# A minibinder for a TetR family regulator

The target was a TetR family transcriptional regulator from Paucidesulfovibrio.

Target sequence: MRTKIMDGARMLFREKGYSNVTMRAIGRRVGCSAAAIYRHFRNKREIMDALRHEGFERLVEIVQFEMVSTDPVQRLVEFGRGYVRFALAHPDAFALMYDLAGQGPEELMDYESEPMEGYAFFTNLVQEAVQSGKLGDVDQETLRFSLWSTVHGLSCLVNSGRLKIVHGSVDELELLDRMLRWVVHSDRS

Starting binder: MTKEEAREYFREAFRELVDPVYYFAELNPDISDKTVPRAISILRRAIDAIEEESLEEVEREERRR

Predicted structure:
């Protein structure tokens, strides 16, 4: 039952946006009463939080499979490959993690819920790479922002199919790898 | 694909990469006022380099025909 509620809610959040979905609508989609949903989840936010957590767990699994190097800088590149593979393999989860929002930025950073585990994991990777001394005297904040923006933007491009159109003769992962290496090393200039 | 199509693609790609920078800056009000311009500059340089490589590949393939 819990899994069915989460699946139905995932589809509705994607179709209508978080703000436009009610517990009653989820019940109609799943084929159960709103009362049945309330036995598993206190409210709509708790359902969304469960979906985010599930997406984050999947992201970490894929990223950790990609991250085979002991070199902290190479691990950032491998993180980016895993992030894009996750987005391609789980487009629904990727969309919900980014569009946590329907609510805007507050849902990503803040507040009554745990800090985003994916963001903390990524921040630690960047910190390890900077502390290794292999990047020189790099601005950690700038690297964190530019790298995260790169992996997210590339994921959107891959999911849209646009990257394949321009680079049909080039391995998508090779192009991604080159871009990530540019971003990781570019702040030293 | 033509060179013009490639250039337009990379214009769109750059916009997609920049939007998250502004989004995350709103979530982090304590960041340095230099962080966003620096991040965008890094992204611009990366896209320009990759675009240049892609256009060179298109040109090489055209010569083989």
């Amino acid at each position: 039952m819990r899994t069915k509620i989460m699946d139905g809610a995932r589809m509705l959040f994607r179709e209508k946006g978080y703000s436009n979905v009610t517990m009653r609508a989820i019940g109609r989609r799943v084929g159960c009463s709103a009362a049945a949903i309330y036995r598993h989840f206190r409210n709509k936010r708790e359902i969304m939080d469960a979906l985010r957590h599930e997406g984050f767990e999947r992201l970490v699994e894929i990223v950790q499979f990609e991250m085979v190097s002991t070199d902290p800088v190479q691990r950032l590149v491998e993180f980016g490959r895993g992030y894009v593979r996750f987005a391609l393999a789980h487009p629904d989860a990727f969309a919900l993690m980014y569009d946590l929002a329907g609510q805007g930025p507050e849902e990503l950073m803040d507040y009554e819920s745990e800090p985003m585990e994916g963001y903390a994991f990524f921040t630690n990777l960047v910190q390890e790479a900077v502390q290794s001394g292999k990047l020189g005297d790099v601005d950690q904040e700038t690297l964190r922002f530019s790298l995260w923006s790169t992996v997210h933007g590339l994921s959107c491009l891959v999911n849209s199919g646009r990257l394949k159109i321009v680079h049909g003769s080039v391995d998508e992962l090779e192009l991604l790898d080159r871009m990530l290496r540019w971003v990781v090393h570019s702040d030293r200039s | 694909m033509t060179k013009e199509e490639a250039r337009e693609y990379f214009r769109e790609a750059f916009r997609e990469l920049v939007d998250p920078v502004y989004y995350f800056a709103e979530l982090n009000p304590d960041i340095s006022d230099k962080t966003v311009p620096r991040a965008i500059s890094i992204l611009r340089r990366a896209i320009d380099a990759i675009e240049e490589e892609s256009l060179e590949e298109v040109e090489r393939e055209e010569r083989r025909r």

Every structure and effect described here was computed, and none was measured.

## Across the two helices

We began with Y9S, E12Q, T35M and I42S. On the binder's first helix, Y9 lay against target R162, L163 and V166, and E12 paired with R162. On the second, T35 hydrogen-bonded to target E141, and I42 met S146, V183 and S186. This mutant was predicted to bind much more weakly, with no reliable placement on the target. Removing hydrophobic bulk and polar pairings together may have been too much. The starting design remained our reference.

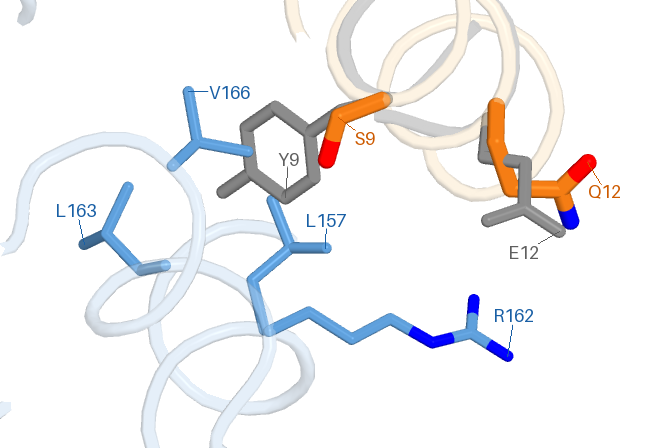
Y9S and E12Q, laid onto the earlier design's pose near target R162, L163 and V166, with old side chains gray, new ones orange and target residues blue. Each close-up shows one of several predicted models, with close polar atoms joined by dashes; the discussion ignores those that don't recur across predictions.

Next came A46M, where the small alanine touched only target W182. The result was a predicted gain. Methionine reached target M179 and V183 as well, so its flexible, nonpolar chain probably filled spare room on this hydrophobic patch. We carried A46M forward as the new reference.

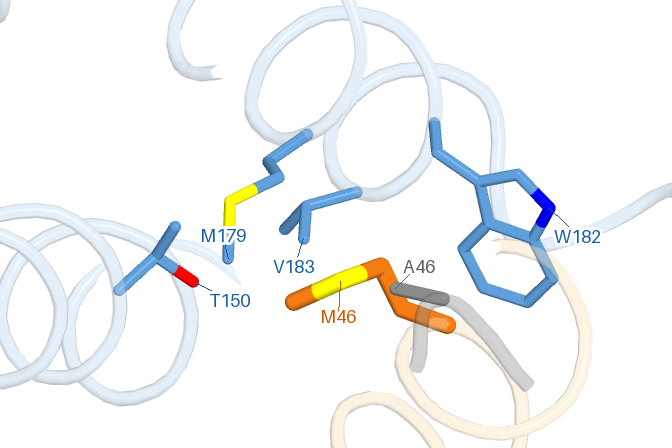
A46M beside target M179, W182 and V183.

We then combined F10W, L27H, S32H and R45V. F10 rested on target V166, L27 had no consistent partner, the backbone of S32 bonded to target E141, and R45 met target W182 and S186. Predicted binding stayed about the same. The pose shifted, with W10 adding target L163 and I165, H27 finding P105, and V45 touching M179 and W182. Gains and losses may have cancelled, and we kept the reference.

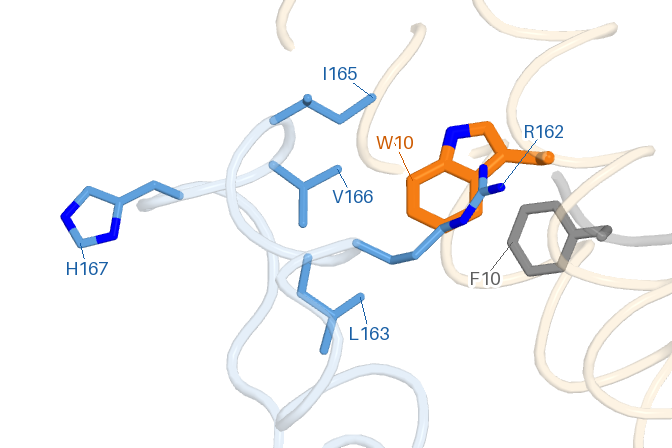
F10W near target L163, I165 and V166.

What about F10V, F24W, E53A and S54K? The two phenylalanines covered target V166 and the F145/W148 pair, respectively. E53 formed a salt bridge with target R178, and S54 grazed target H167. Here we saw a large predicted loss. No dependable pose emerged, so lost contacts and crowding by tryptophan both remained possible explanations.

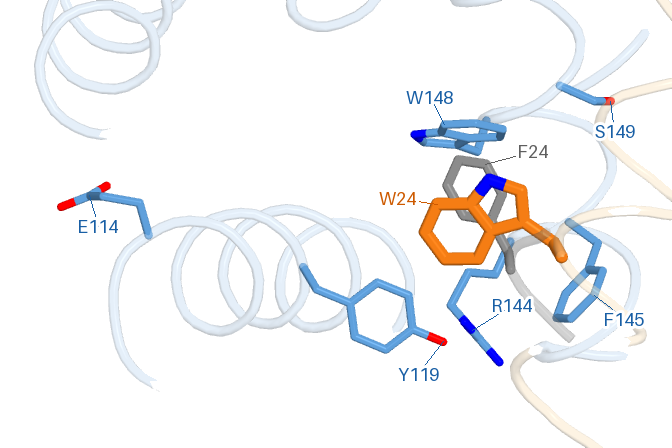
F24W near target F145, W148 and S149.

A13N replaced an alanine that only brushed target L157. It was expected to bind about as well as the reference and was not kept. Asparagine touched target R162 instead, suggesting that a small polar group could be accommodated by leaning toward that charged neighbour.

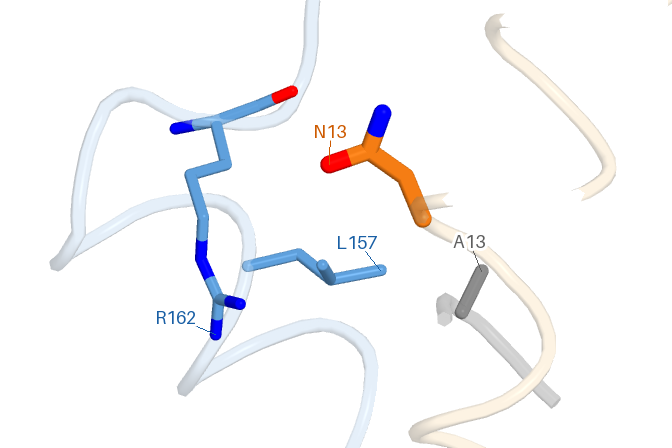
A13N with target L157 and R162.

## The second helix and its polar partners

R38H changed an arginine that paired with target D139 and lay against T142. The mutant was predicted to bind more weakly. Histidine kept the T142 contact but lost the salt bridge. Its short, rigid side chain may have offered nothing in exchange, though this did not establish that a charge was required.

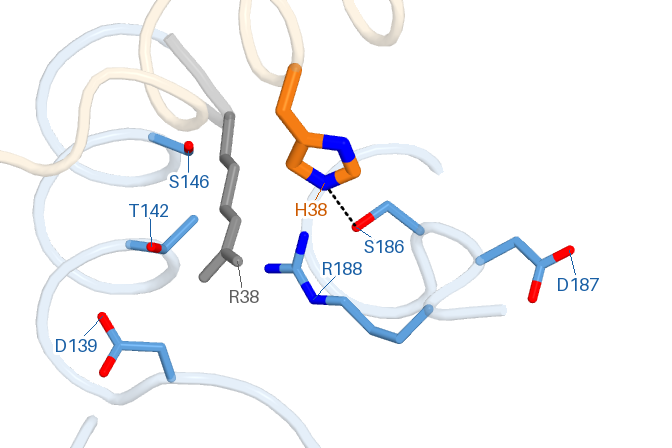
R38H near target D139 and T142.

Then came V21I, E26Y, L43W and I50V. The backbone of V21 bonded to target S149, E26 had no regular partner, L43 touched target S146, and I50 touched target M179. We obtained a much weaker predicted binder, with no convincing pose. Tryptophan may have crowded the target helix around S146, but we could not separate it from the other replacements.

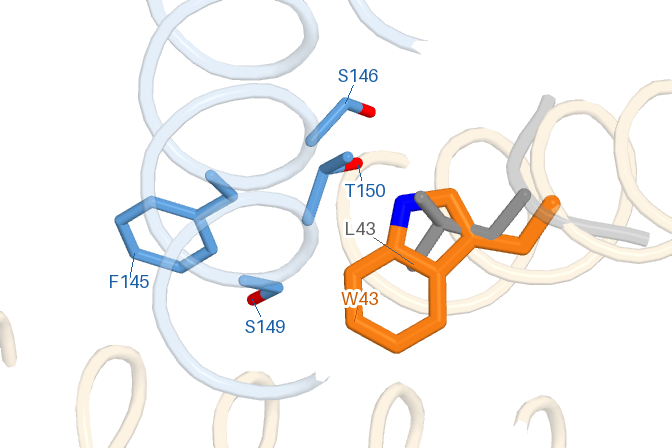
L43W near target S146, S149 and T150.

With E53T, we changed only the glutamate paired with target R178. A predicted loss followed. Threonine scarcely reached the arginine, and it probably lacked both the length and the negative charge that suited this site.

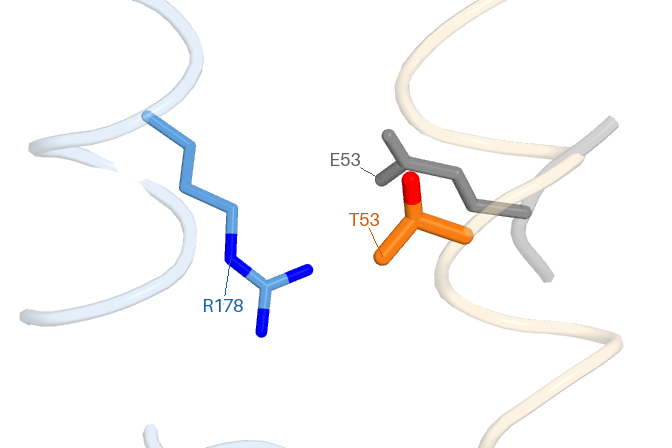
E53T opposite target R178.

T35N altered a threonine that hydrogen-bonded to target E141 and lay against E141 and F145. This mutant was expected to be a weaker binder. Asparagine still touched F145 but bonded to target T142, while binder V21 lost its backbone bond to target S149. Switching partners may have disturbed the seating of both helices.

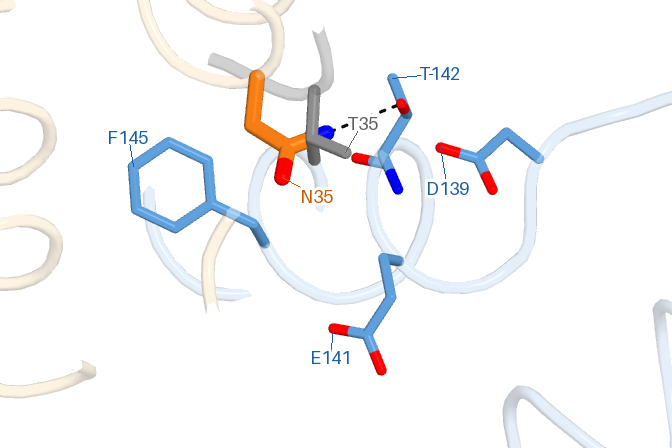
T35N among target E141, T142 and F145.

We next took E16R, I42F, L43D and R45H together. E16 touched target L157 and paired with R162, I42 met target V183 and S186, L43 met target S146, and R45 lay along target W182. Binding was predicted to be far weaker, and the pose was uncertain. Placing arginine opposite R162, or burying an aspartate, could each have been costly.

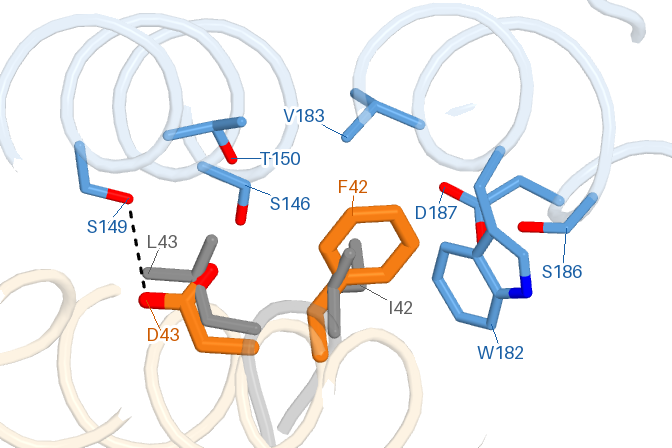
I42F and L43D near target S146, T150, V183 and S186.

## The middle of the interface and its flanks

We returned to binder position 46 with M46W, replacing the methionine that spanned target M179, W182 and V183. The predicted loss was large, and no trustworthy pose remained. Since methionine had outperformed alanine, the site seemed to have room for a pliable chain but not for a broad, rigid ring system.

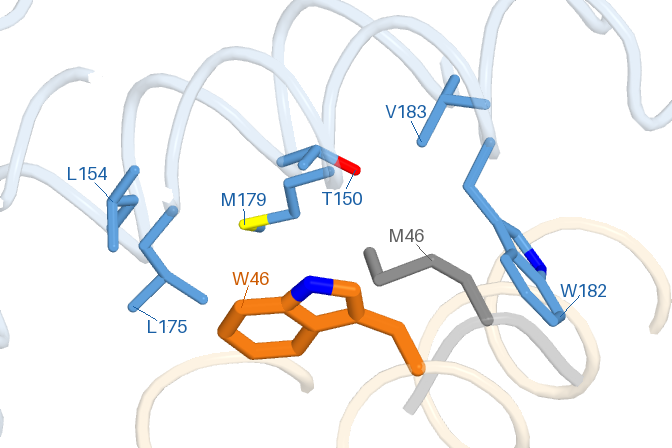
M46W near target M179, W182 and V183.

P20S changed a proline within the first helix, facing target S149 and H152. This mutant was predicted to bind much more tightly. Serine kept both contacts and added a hydrogen bond to the backbone of target G153. Its small hydroxyl-bearing side chain probably suited the close approach beside a glycine, and removing proline may also have relaxed the helix. P20S joined A46M in the reference.

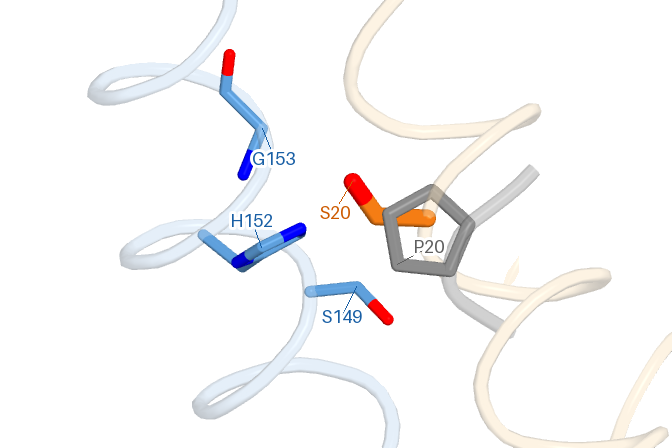
P20S with target S149, H152 and G153.

On that background we tried E5R, I42Q, L43I and S54K. E5 touched target V166, I42 touched V183, L43 touched S146, and S54 skimmed R178. The combination gave a predicted loss. Q42 hydrogen-bonded to target S146 and S186, but I43 made only glancing contacts, and neither R5 nor K54 held a partner. The new bonds apparently did not repay the lost packing.

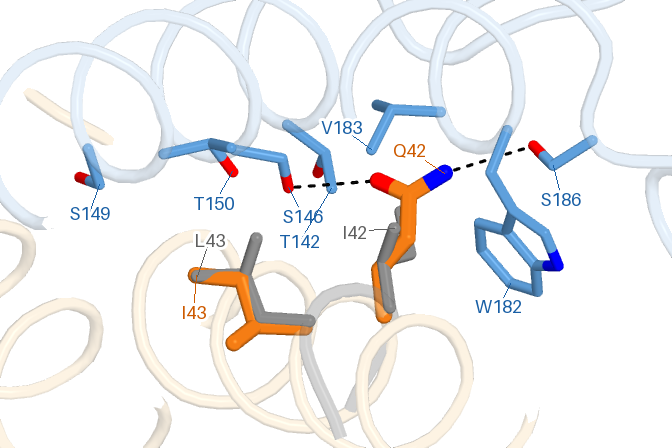
I42Q and L43I near target S146, V183 and S186.

I50Y replaced an isoleucine nestled against target R178 and M179. We were left with a far weaker predicted binder. Tyrosine touched target L175 and M179, while binder E5, E8 and Y9 lost contacts with target V166, L163 and L157, respectively. The bigger ring may have unsettled the neighbouring helix.

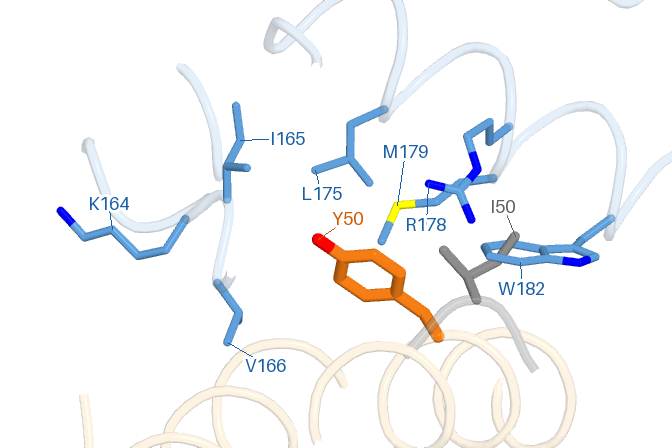
I50Y near target L175, R178 and M179.

Now consider Y9L, A13L, F24A and R38Q. Y9 spread across a hydrophobic patch including target L157, L163 and V166, and A13 just reached L157. F24 met target W148 and H152, while R38 paired with target D139. This mutant was predicted to bind more tightly.

L9 retained target L163 and V166, and L13 reached L154, L157 and M179. A24 sat against target F145 and W148, binder Y23 gained a contact with W148, and Q38 hydrogen-bonded to target T142. Redistributing bulk along the first helix may have improved the fit, although no single replacement could claim the credit. Evidently the D139 salt bridge was dispensable in this setting. All four entered the reference.

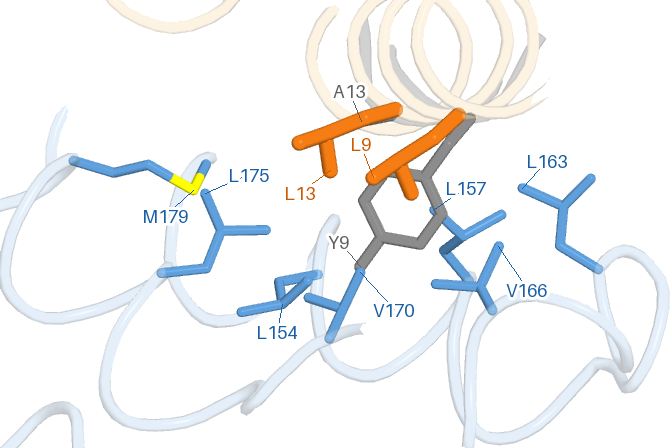
Y9L and A13L near target L154, L157, L163, V166 and M179.

## Around target W182 and T150

We moved on to S32G, R45Y, M46I and E53K. The backbone of S32 bonded to target E141, R45 and M46 both lay against target W182, and E53 paired with target R178. A large predicted loss resulted. G32, Y45 and K53 had no lasting contacts, and I46 kept target W182 and V183 but missed M179. Losing that reach and the salt bridge fitted the earlier single replacements, though the blame could have been shared more widely.

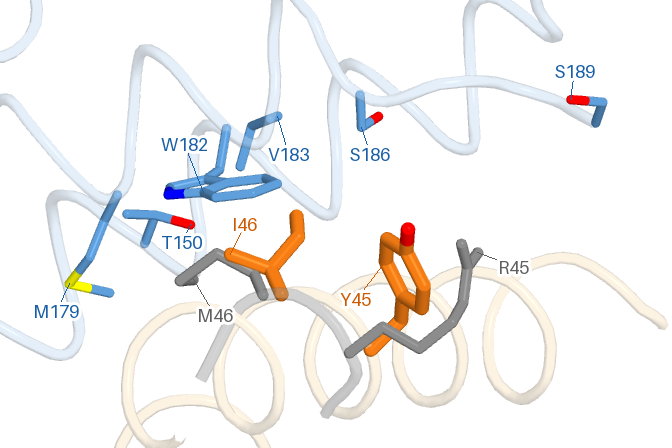
M46I and R45Y near target M179, W182 and V183.

L17Q put an amide in place of a leucine touching target T150, G153 and M179. Predicted binding was essentially unchanged. Glutamine gave up M179 but met target S149 and bonded to the backbone of T150, perhaps an even trade. The reference kept leucine.

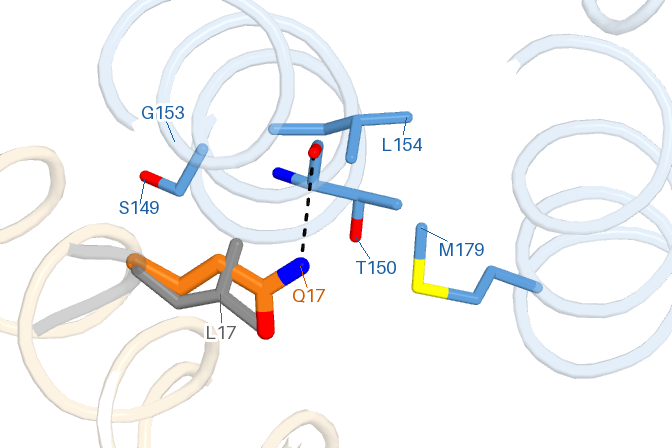
L17Q near target S149, T150, G153 and M179.

Another mutant carried L27I, A39L, I42A and M46R. L27 touched target L100, A39 sat lightly against target T142, F145 and S146, I42 met target V183, and M46 covered the patch around target W182. It was expected to be a much weaker binder and had no credible pose. A charge on that hydrophobic patch was one plausible cause, alongside crowding at 39 and lost packing at 42.

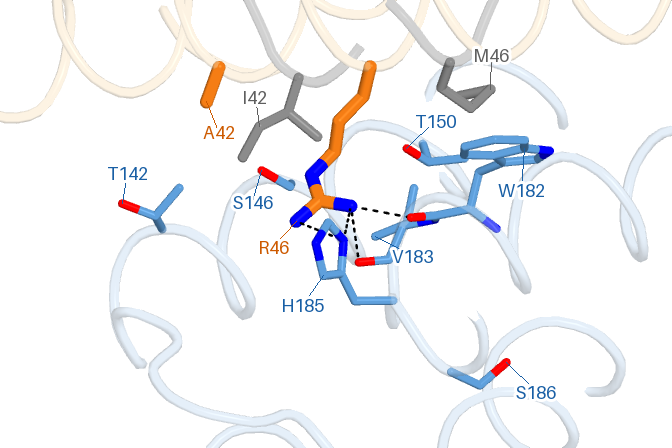
M46R and I42A near target W182, V183 and S186.

## What this target wanted

The best design carried Y9L, A13L, P20S, F24A, R38Q and A46M, and was predicted to bind much more tightly than the start.

Final binder: MTKEEARELFRELFRELVDSVYYAAELNPDISDKTVPQAISILRRMIDAIEEESLEEVEREERRR

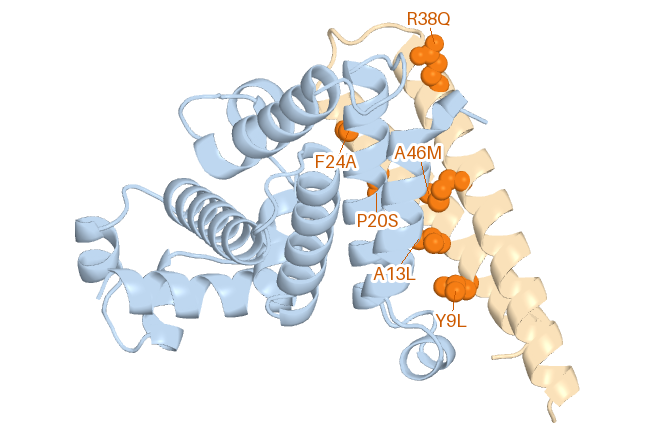
The whole final complex, with the target pale blue, the binder pale orange and the side chains that differ from the start as orange spheres.

So what did the predictions favor? The clearest answers were serine at binder position 20, bonding to the backbone of target G153, and flexible methionine at 46, across target M179, W182 and V183. They also favored compact isoleucine at 50 beside target M179, glutamate at 53 opposite target R178, and threonine at 35 against target E141 and F145.

Leucines at binder positions 9 and 13 covered the target's hydrophobic surface around L157 and L163, but were supported only as a group with alanine at 24 and glutamine at 38. Binder E12 and E16 paired with target R162, although neither was tested alone. Position 17 accepted leucine or glutamine.

The predictions argued against proline at 20, tryptophan at 46, tyrosine at 50, asparagine at 35, histidine at 38 and threonine at 53. Overall, they favored moderately sized nonpolar side chains on the hydrophobic patches, a small hydrogen-bond donor beside the target's glycine, and acidic partners for its arginines.